# Antibody variants against chicken V-set and immunoglobulin domain-containing protein 1

The target was the Ig-like V-type domain of V-set and immunoglobulin domain-containing protein 1 from Gallus gallus.

Target sequence: VVVTVPEKTVNVKTGGNATLLCTYTSSQPLGNFFIQWSFYSAKESQLHTIYYYSEGQSYSYGEFKDRITAATSPGNASITISNMQPSDTGSYTCEVFSPQDDAGQSQKSVIVNVL

Starting antibody Fv, numbered sequentially along each chain: VH: EVQLVQSGAEVKKPGSSVKVSCKASGGIFILANFSWVRQAPGQGLEWMGVIYPVLDYANYAQKFQGRVTITADESTSTAYMELSSLRSEDTAVYYCARALTENILDTALGYWGQGTLVTVSS VL: NFMLTQPHSVSESPGKTVTISCTRSSGDIGNYDVQWYQQRPGSAPTTVIYDDNKRPSGVPDRFSGSIDSSSNSASLTISGLKTEDEADYYCQSRANSGVIWVFGGGTKLTVL

Backbone model:
Amino acid sequence: VVVTVPEKTVNVKTGGNATLLCTYTSSQPLGNFFIQWSFYSAKESQLHTIYYYSEGQSYSYGEFKDRITAATSPGNASITISNMQPSDTGSYTCEVFSPQDDAGQSQKSVIVNVL
Amino acid sequence: EVQLVQSGAEVKKPGSSVKVSCKASGGIFILANFSWVRQAPGQGLEWMGVIYPVLDYANYAQKFQGRVTITADESTSTAYMELSSLRSEDTAVYYCARALTENILDTALGYWGQGTLVTVSS
Amino acid sequence: NFMLTQPHSVSESPGKTVTISCTRSSGDIGNYDVQWYQQRPGSAPTTVIYDDNKRPSGVPDRFSGSIDSSSNSASLTISGLKTEDEADYYCQSRANSGVIWVFGGGTKLTVL
């Protein structure tokens, strides 16, 4: 699975929405697959899962619960995060994993700055 | 904190099956991966397979393909390993281990159960 | 698939430095994260190095990991050896494709 993040840096104002663009392609039909977004906080120096999608179901976690709207079309793993705060500044990683197509660059990161 | 508690020791006859449980507490069970690793007396660690509960997908070392089944039950936060057609060479301590992080690509086994001794004797 | 080869045993005196090697039989070792585990007799393994050279919280900084691409090997280095470091040590890595993980054969470290 090859993941593409066209915008490597996203700048937003406090209280605004951040759209993190992520698309993926596969050389083979995907059977089981998993989309995960993770957050590395500059403040906490710690990686957290904030969102995942598998088998038609999605979940969001922690400070991001109820703040994430995800794209629903095939090949699109983009998310929009509402009500961004300065503490949300950091690195966000989009990852798409399938055991049937585990070749290629399956993750890419976006730097988000909240001003 | 993550903890893994395994089922107790078992004595089995050749040709039978064993199913070992591994109950996880702490962390987010569905997002972790779980491996089963065995150690025969006086021997090294041998990886048997892994499960990704979020995908309901397991994969096995070639040596165990066809004899091992690894499953997970999110409702009880429990991983299982079943080994069939037991032989005396299957006498070992069986460990469950969870990935260090909840990143699906993580290959580091950060948390280990206490081990379950399975003895196969006639 | 591939093998990770370790020496069967190594020994060194307290206060000295020991290096345990882990050689990968196929594929570039630099492309796959290497983990190191310590196992004391009668205990489950614990992680001392992950992602080639990182230490989990609570692991002393006298434990370090490195990769040598020219020899296709990883190394665990333990400086300032203590008698408590006497244990079995295993390296671990993954295959190039598929969801396959492999342990090295293990190294018994004796501190004399």

All structures and binding effects described here were computed, not measured.

## Step 1: VH p.Leu31Ser

The starting design served as the first template. Serine replaced VH Leu31, which rested in CDR-H1 against target Phe34, Thr49, Tyr52 and Tyr61. Predicted affinity decreased sharply. No reliable binding arrangement emerged, so new contacts could not be assigned, but a small polar side chain probably suited this largely aromatic patch poorly.

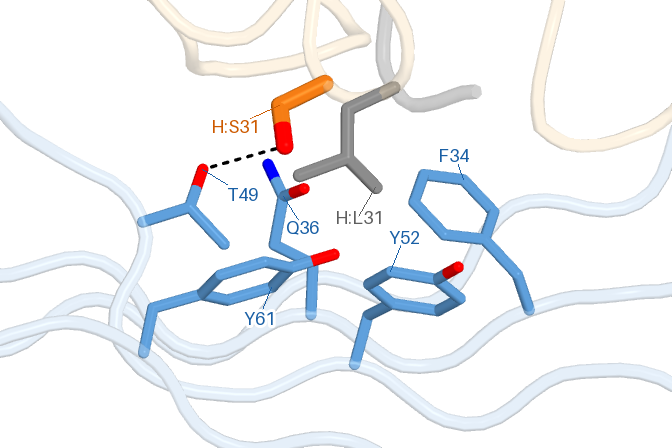
VH p.Leu31Ser, with the old side chain gray, the new one orange, and target Phe34, Thr49, Tyr52 and Tyr61 blue. The close-ups each come from a single predicted structure, whose polar contacts are dashed; only those that persist from model to model count as bonds in the text.

## Step 2: VH p.Leu31Val

The same leucine on the aromatic patch was shortened to valine. Predicted affinity hardly moved, and the template was retained. Valine still reached target Phe34 and Tyr52, while VH Glu102 gained a hydrogen bond to target Thr49 and VH Ile104 met target Glu95. A smaller hydrophobic residue apparently sufficed.

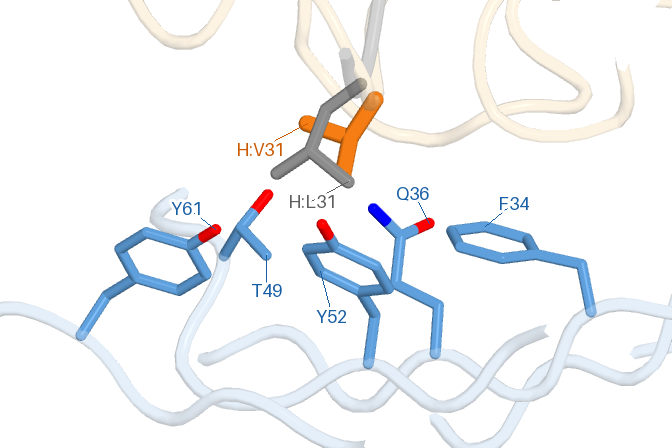
VH p.Leu31Val beside target Phe34, Thr49, Tyr52 and Tyr61.

## Step 3: VH p.Asn103Ser

VH Asn103 in CDR-H3, which only grazed target Gln36, Leu47, Glu95 and Gln107, became serine. The calculation favored this change, and it entered the template. Serine formed a hydrogen bond to target Glu95, suggesting that its short side chain placed a donor better against the acidic residue.

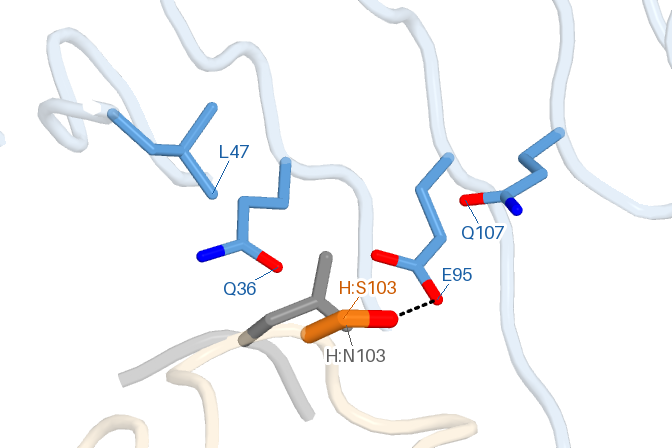
VH p.Asn103Ser among target Gln36, Leu47, Glu95 and Gln107.

## Step 4: VH p.Ser103His

Histidine then replaced VH Ser103, the partner of target Glu95. The calculation showed no clear preference, so serine stayed. Histidine kept the hydrogen bond and also leaned on target Leu47, implying that the bond mattered more than added bulk.

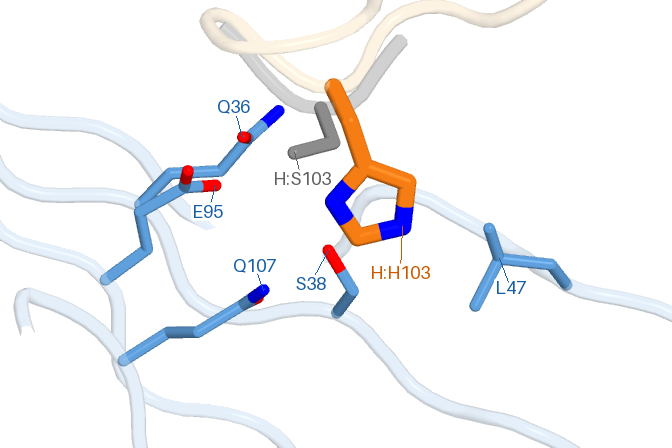
VH p.Ser103His near target Gln36, Leu47 and Glu95.

## Step 5: VH p.Leu105Tyr

Tyrosine replaced VH Leu105 in CDR-H3, which lay against target Glu95 and Phe97 and hydrogen-bonded to the former through its backbone. The change was expected to reduce affinity and was dropped. Tyrosine kept both neighbors and added packing and a hydrogen bond with target Ser106, but VH Val54 lost its backbone bond to target Ser54. The larger ring may have shifted the fit elsewhere.

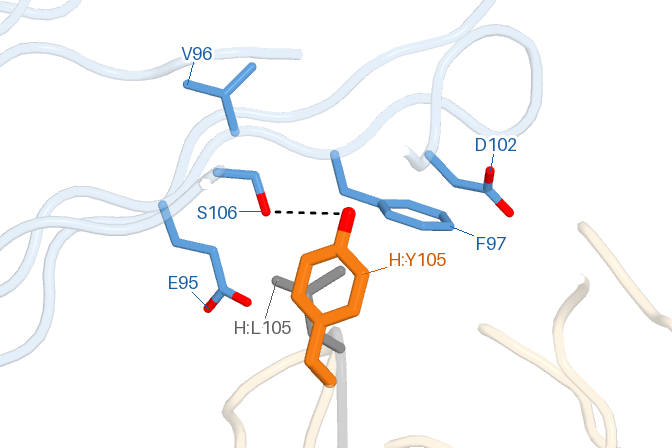
VH p.Leu105Tyr with target Glu95, Phe97 and Ser106.

## Step 6: VH p.Tyr57Phe

In CDR-H2, VH Tyr57 sat against target Pro99 and was changed to phenylalanine. Predicted affinity stayed about level, and tyrosine was kept. The new ring preserved the proline contact, so the hydroxyl seemed dispensable.

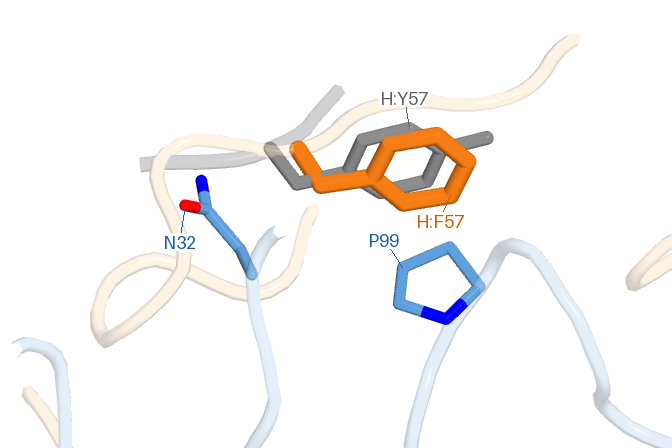
VH p.Tyr57Phe beside target Asn32 and Pro99.

## Step 7: VL p.Arg94Gly

Glycine replaced VL Arg94, a CDR-L3 residue that formed a salt bridge with target Asp102. This variant was disfavored by the calculation and set aside. Glycine made no lasting target contact. Loss of the charge pair was the likely cause, although a more flexible loop could have contributed.

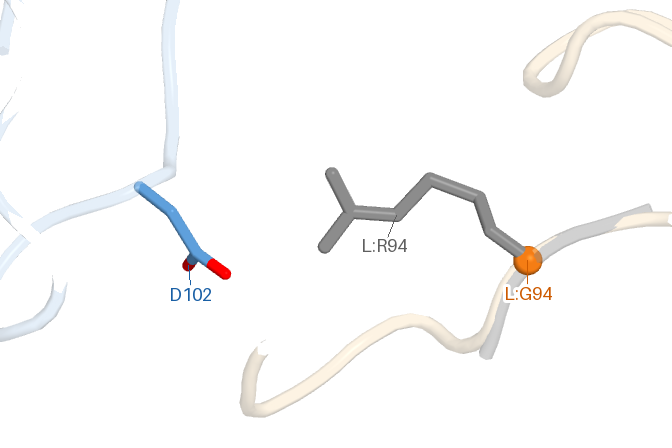
VL p.Arg94Gly and target Asp102.

## Step 8: VH p.Ile28Arg

VH Ile28 in CDR-H1, in contact with target Tyr61, became arginine. Little effect on affinity was expected, and the template stood. Arginine merely brushed target Thr49 and Tyr61, and VH Ile30 lost contact with target Tyr52, suggesting that neither isoleucine contact contributed much.

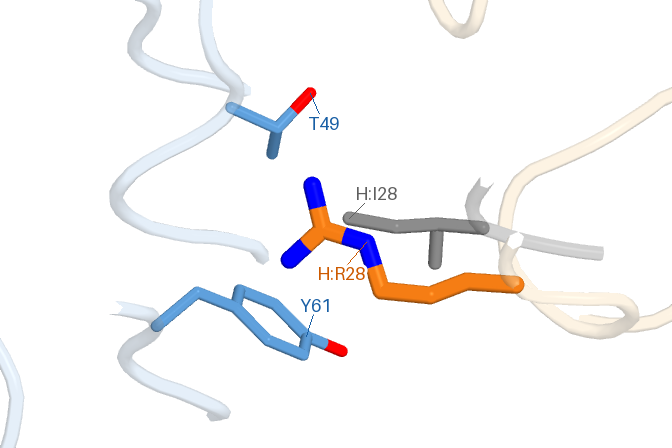
VH p.Ile28Arg near target Thr49 and Tyr61.

## Step 9: VL p.Gly98Tyr

Tyrosine replaced VL Gly98 in CDR-L3, which in this template only skimmed target Asp102. Predicted affinity increased greatly, and the variant became the template. Tyrosine lay against target Ala103 and Ser106, hydrogen-bonded to the backbone of target Gly104, and made a backbone-to-backbone bond with target Asp102.

Elsewhere, VL Ser97 gained a hydrogen bond to target Asp102, VL Val99 met target Phe97, and VH Thr101 met target Leu47. The VL Arg94 salt bridge disappeared, as did the contact of VH Ile30 with target Tyr52 and the bond from VH Val54 to target Ser54. Broader engagement of the target loop probably outweighed these losses.

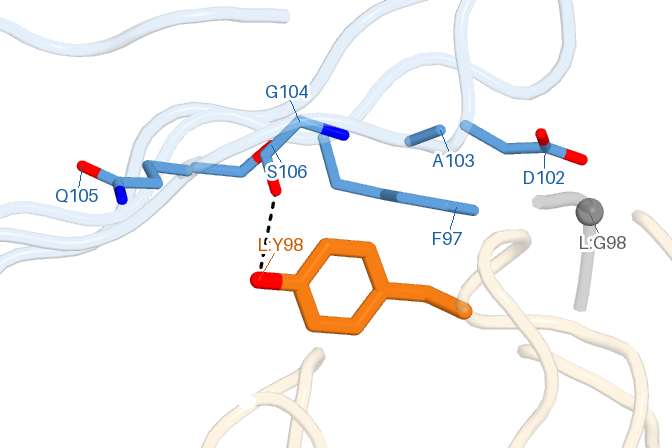
VL p.Gly98Tyr, with the old binder laid onto the new pose, beside target Asp102, Ala103, Gly104 and Ser106.

## Step 10: VH p.Leu31Ile

VH Leu31, still touching target Phe34, Thr49, Tyr52 and Tyr61, was exchanged for isoleucine. The calculation rated the two alike, so leucine remained. Isoleucine kept all of these contacts but the last, while VH Leu105 lost its packing against target Glu95. Hydrophobic character again seemed more important than exact shape.

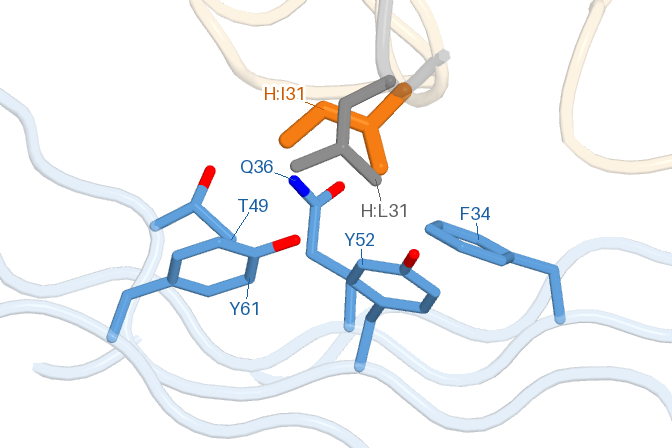
VH p.Leu31Ile among target Phe34, Thr49, Tyr52 and Tyr61.

## Step 11: VL p.Val99Thr

Threonine replaced VL Val99 in CDR-L3, which touched target Phe97 and Asp102. The change was expected to enhance affinity and was carried forward. Threonine retained the aromatic contact and hydrogen-bonded to the aspartate, although VH Leu31 lost contact with target Phe34. Swapping a methyl for a hydroxyl plausibly matched this partly nonpolar, partly charged site.

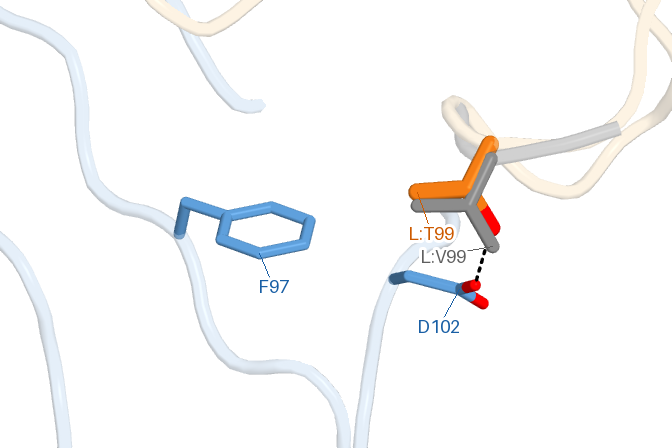
VL p.Val99Thr with target Phe97 and Asp102.

## Step 12: VL p.Asn96Ser

VL Asn96 in CDR-L3, at the fringe of target Asp102, Ala103 and Gly104, became serine. Predicted affinity was essentially unchanged, and asparagine stayed. Serine touched the same residues just as lightly, consistent with a peripheral role.

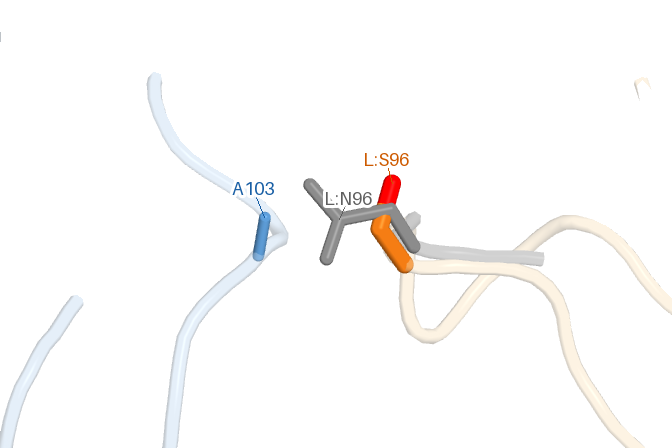
VL p.Asn96Ser near target Ala103.

## Step 13: VH p.Leu105Gln

Glutamine replaced VH Leu105, which now nestled against target Glu95, Phe97 and Ser106. The calculation strongly disfavored it, and leucine was retained. Glutamine contacted target Glu95, bonded to it through the backbone and hydrogen-bonded to target Ser106, but no longer covered target Phe97.

VH Ile104 also lost its backbone bond to target Gln36, and VL Tyr98 lost its interactions with target Ala103 and Gly104. New contacts of VH Leu55 with target Asn32, Phe33 and Pro99 did not compensate. Together with the tyrosine result, this suggested a preference for a nonpolar side chain of moderate size.

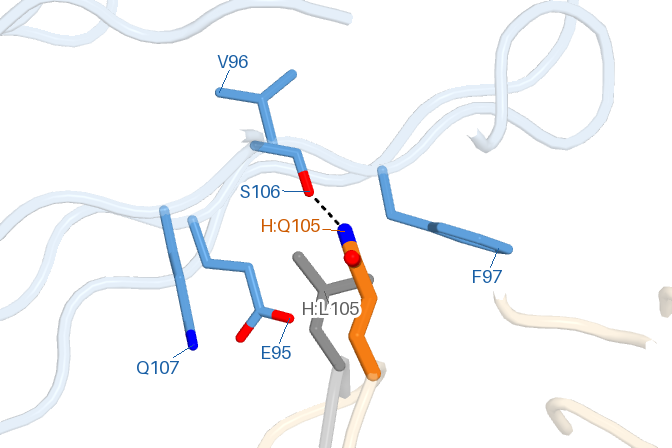
VH p.Leu105Gln beside target Glu95, Phe97 and Ser106.

## Step 14: VL p.Ser97Asp

VL Ser97 in CDR-L3, hydrogen-bonded to target Asp102, was changed to aspartate. A large decrease in predicted affinity left the template as it was. Two negative charges now lay close together, and VL Tyr98 lost its backbone bond to target Asp102, while VH contacts were both gained and lost. Repulsion in place of a hydrogen bond was the likeliest explanation.

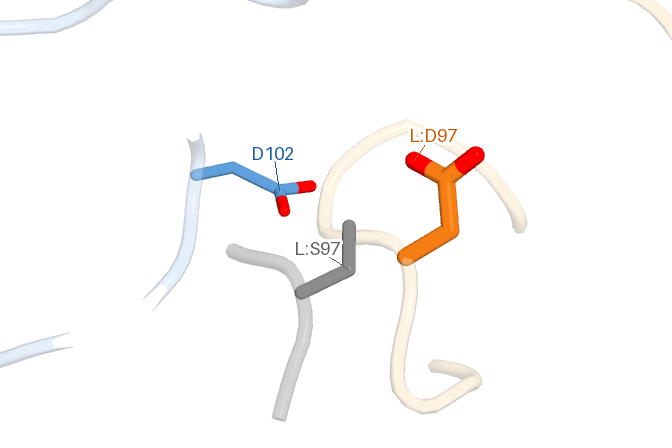
VL p.Ser97Asp and target Asp102.

## Step 15: VL p.Asn96Glu

Glutamate replaced VL Asn96, which lightly touched target Asp102, Ala103 and Gly104. The change was neither favored nor disfavored by the calculation and was not kept. Contact remained marginal, so this carboxylate could presumably stay clear of the target aspartate.

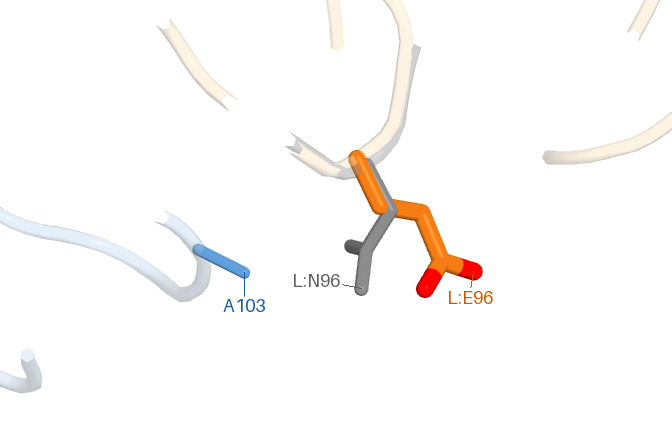
VL p.Asn96Glu near target Ala103.

## Step 16: VH p.Thr107Asn

VH Thr107 in CDR-H3, which had no persistent target contact, became asparagine. Predicted affinity held steady, and threonine remained. Asparagine did not engage the target either, which probably explained the result.

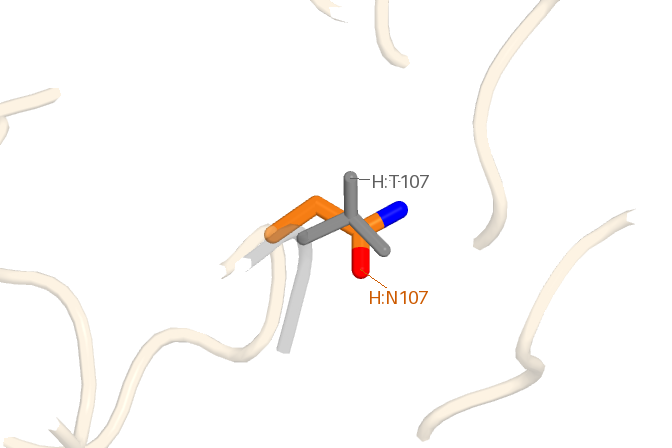
VH p.Thr107Asn, with no target residue close enough to draw.

## Step 17: VL p.Asp52Asn

Asparagine replaced VL Asp52 in CDR-L2, another residue without a stable target partner. The change was expected to leave affinity much the same and was not adopted. No steady contact formed, suggesting that this charge mattered little to the interface.

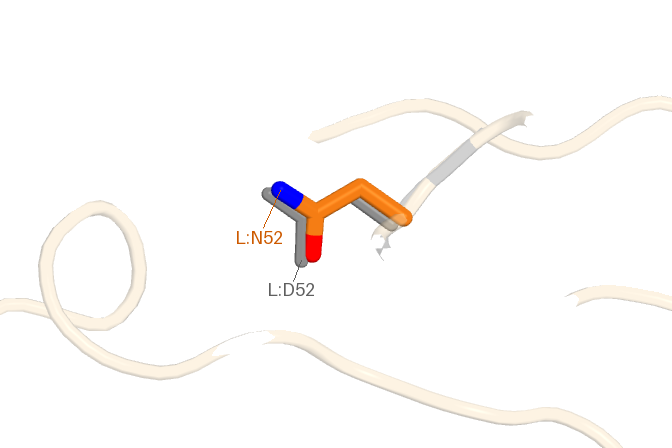
VL p.Asp52Asn, with no target residue in drawing range.

## The resulting design

The best design carried VH p.Asn103Ser + VL p.Gly98Tyr + VL p.Val99Thr. Its predicted affinity was far above that of the start, and its interface was modelled with confidence.

Final sequence: VH: EVQLVQSGAEVKKPGSSVKVSCKASGGIFILANFSWVRQAPGQGLEWMGVIYPVLDYANYAQKFQGRVTITADESTSTAYMELSSLRSEDTAVYYCARALTESILDTALGYWGQGTLVTVSS VL: NFMLTQPHSVSESPGKTVTISCTRSSGDIGNYDVQWYQQRPGSAPTTVIYDDNKRPSGVPDRFSGSIDSSSNSASLTISGLKTEDEADYYCQSRANSYTIWVFGGGTKLTVL

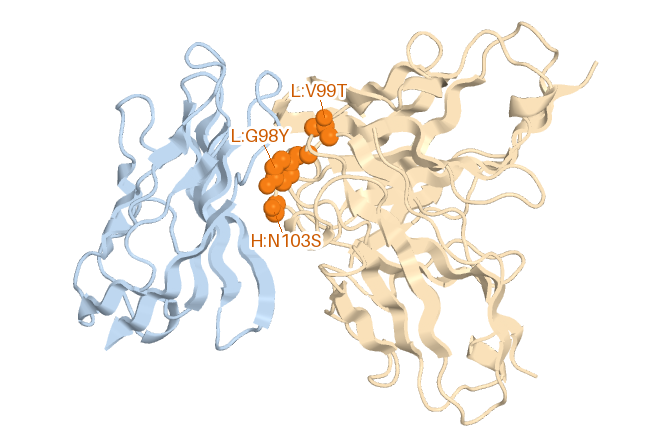
The whole final complex, with the target pale blue, the binder pale orange and side chains differing from the start as orange spheres.

The predictions favored aliphatic residues against the target's aromatic strands: leucine, isoleucine or valine at VH 31 near target Tyr52, and leucine at VH 105 against target Phe97. VH Val54, Leu55 and Ile104 covered target Phe34 but were never varied. At VH 103, they favored a side chain that hydrogen-bonded to target Glu95, either serine or histidine.

Around target Asp102 to Ser106, the predictions favored tyrosine at VL 98, flanked by small hydroxyl-bearing residues at VL 97 and 99. Arginine was preferred to glycine at VL 94, although that comparison preceded the loss of its salt bridge. VH 28, 57 and 107 and VL 52 and 96 tolerated the changes tried. The calculations argued against serine at VH 31, glutamine or tyrosine at VH 105, and a negative charge at VL 97, directly beside target Asp102.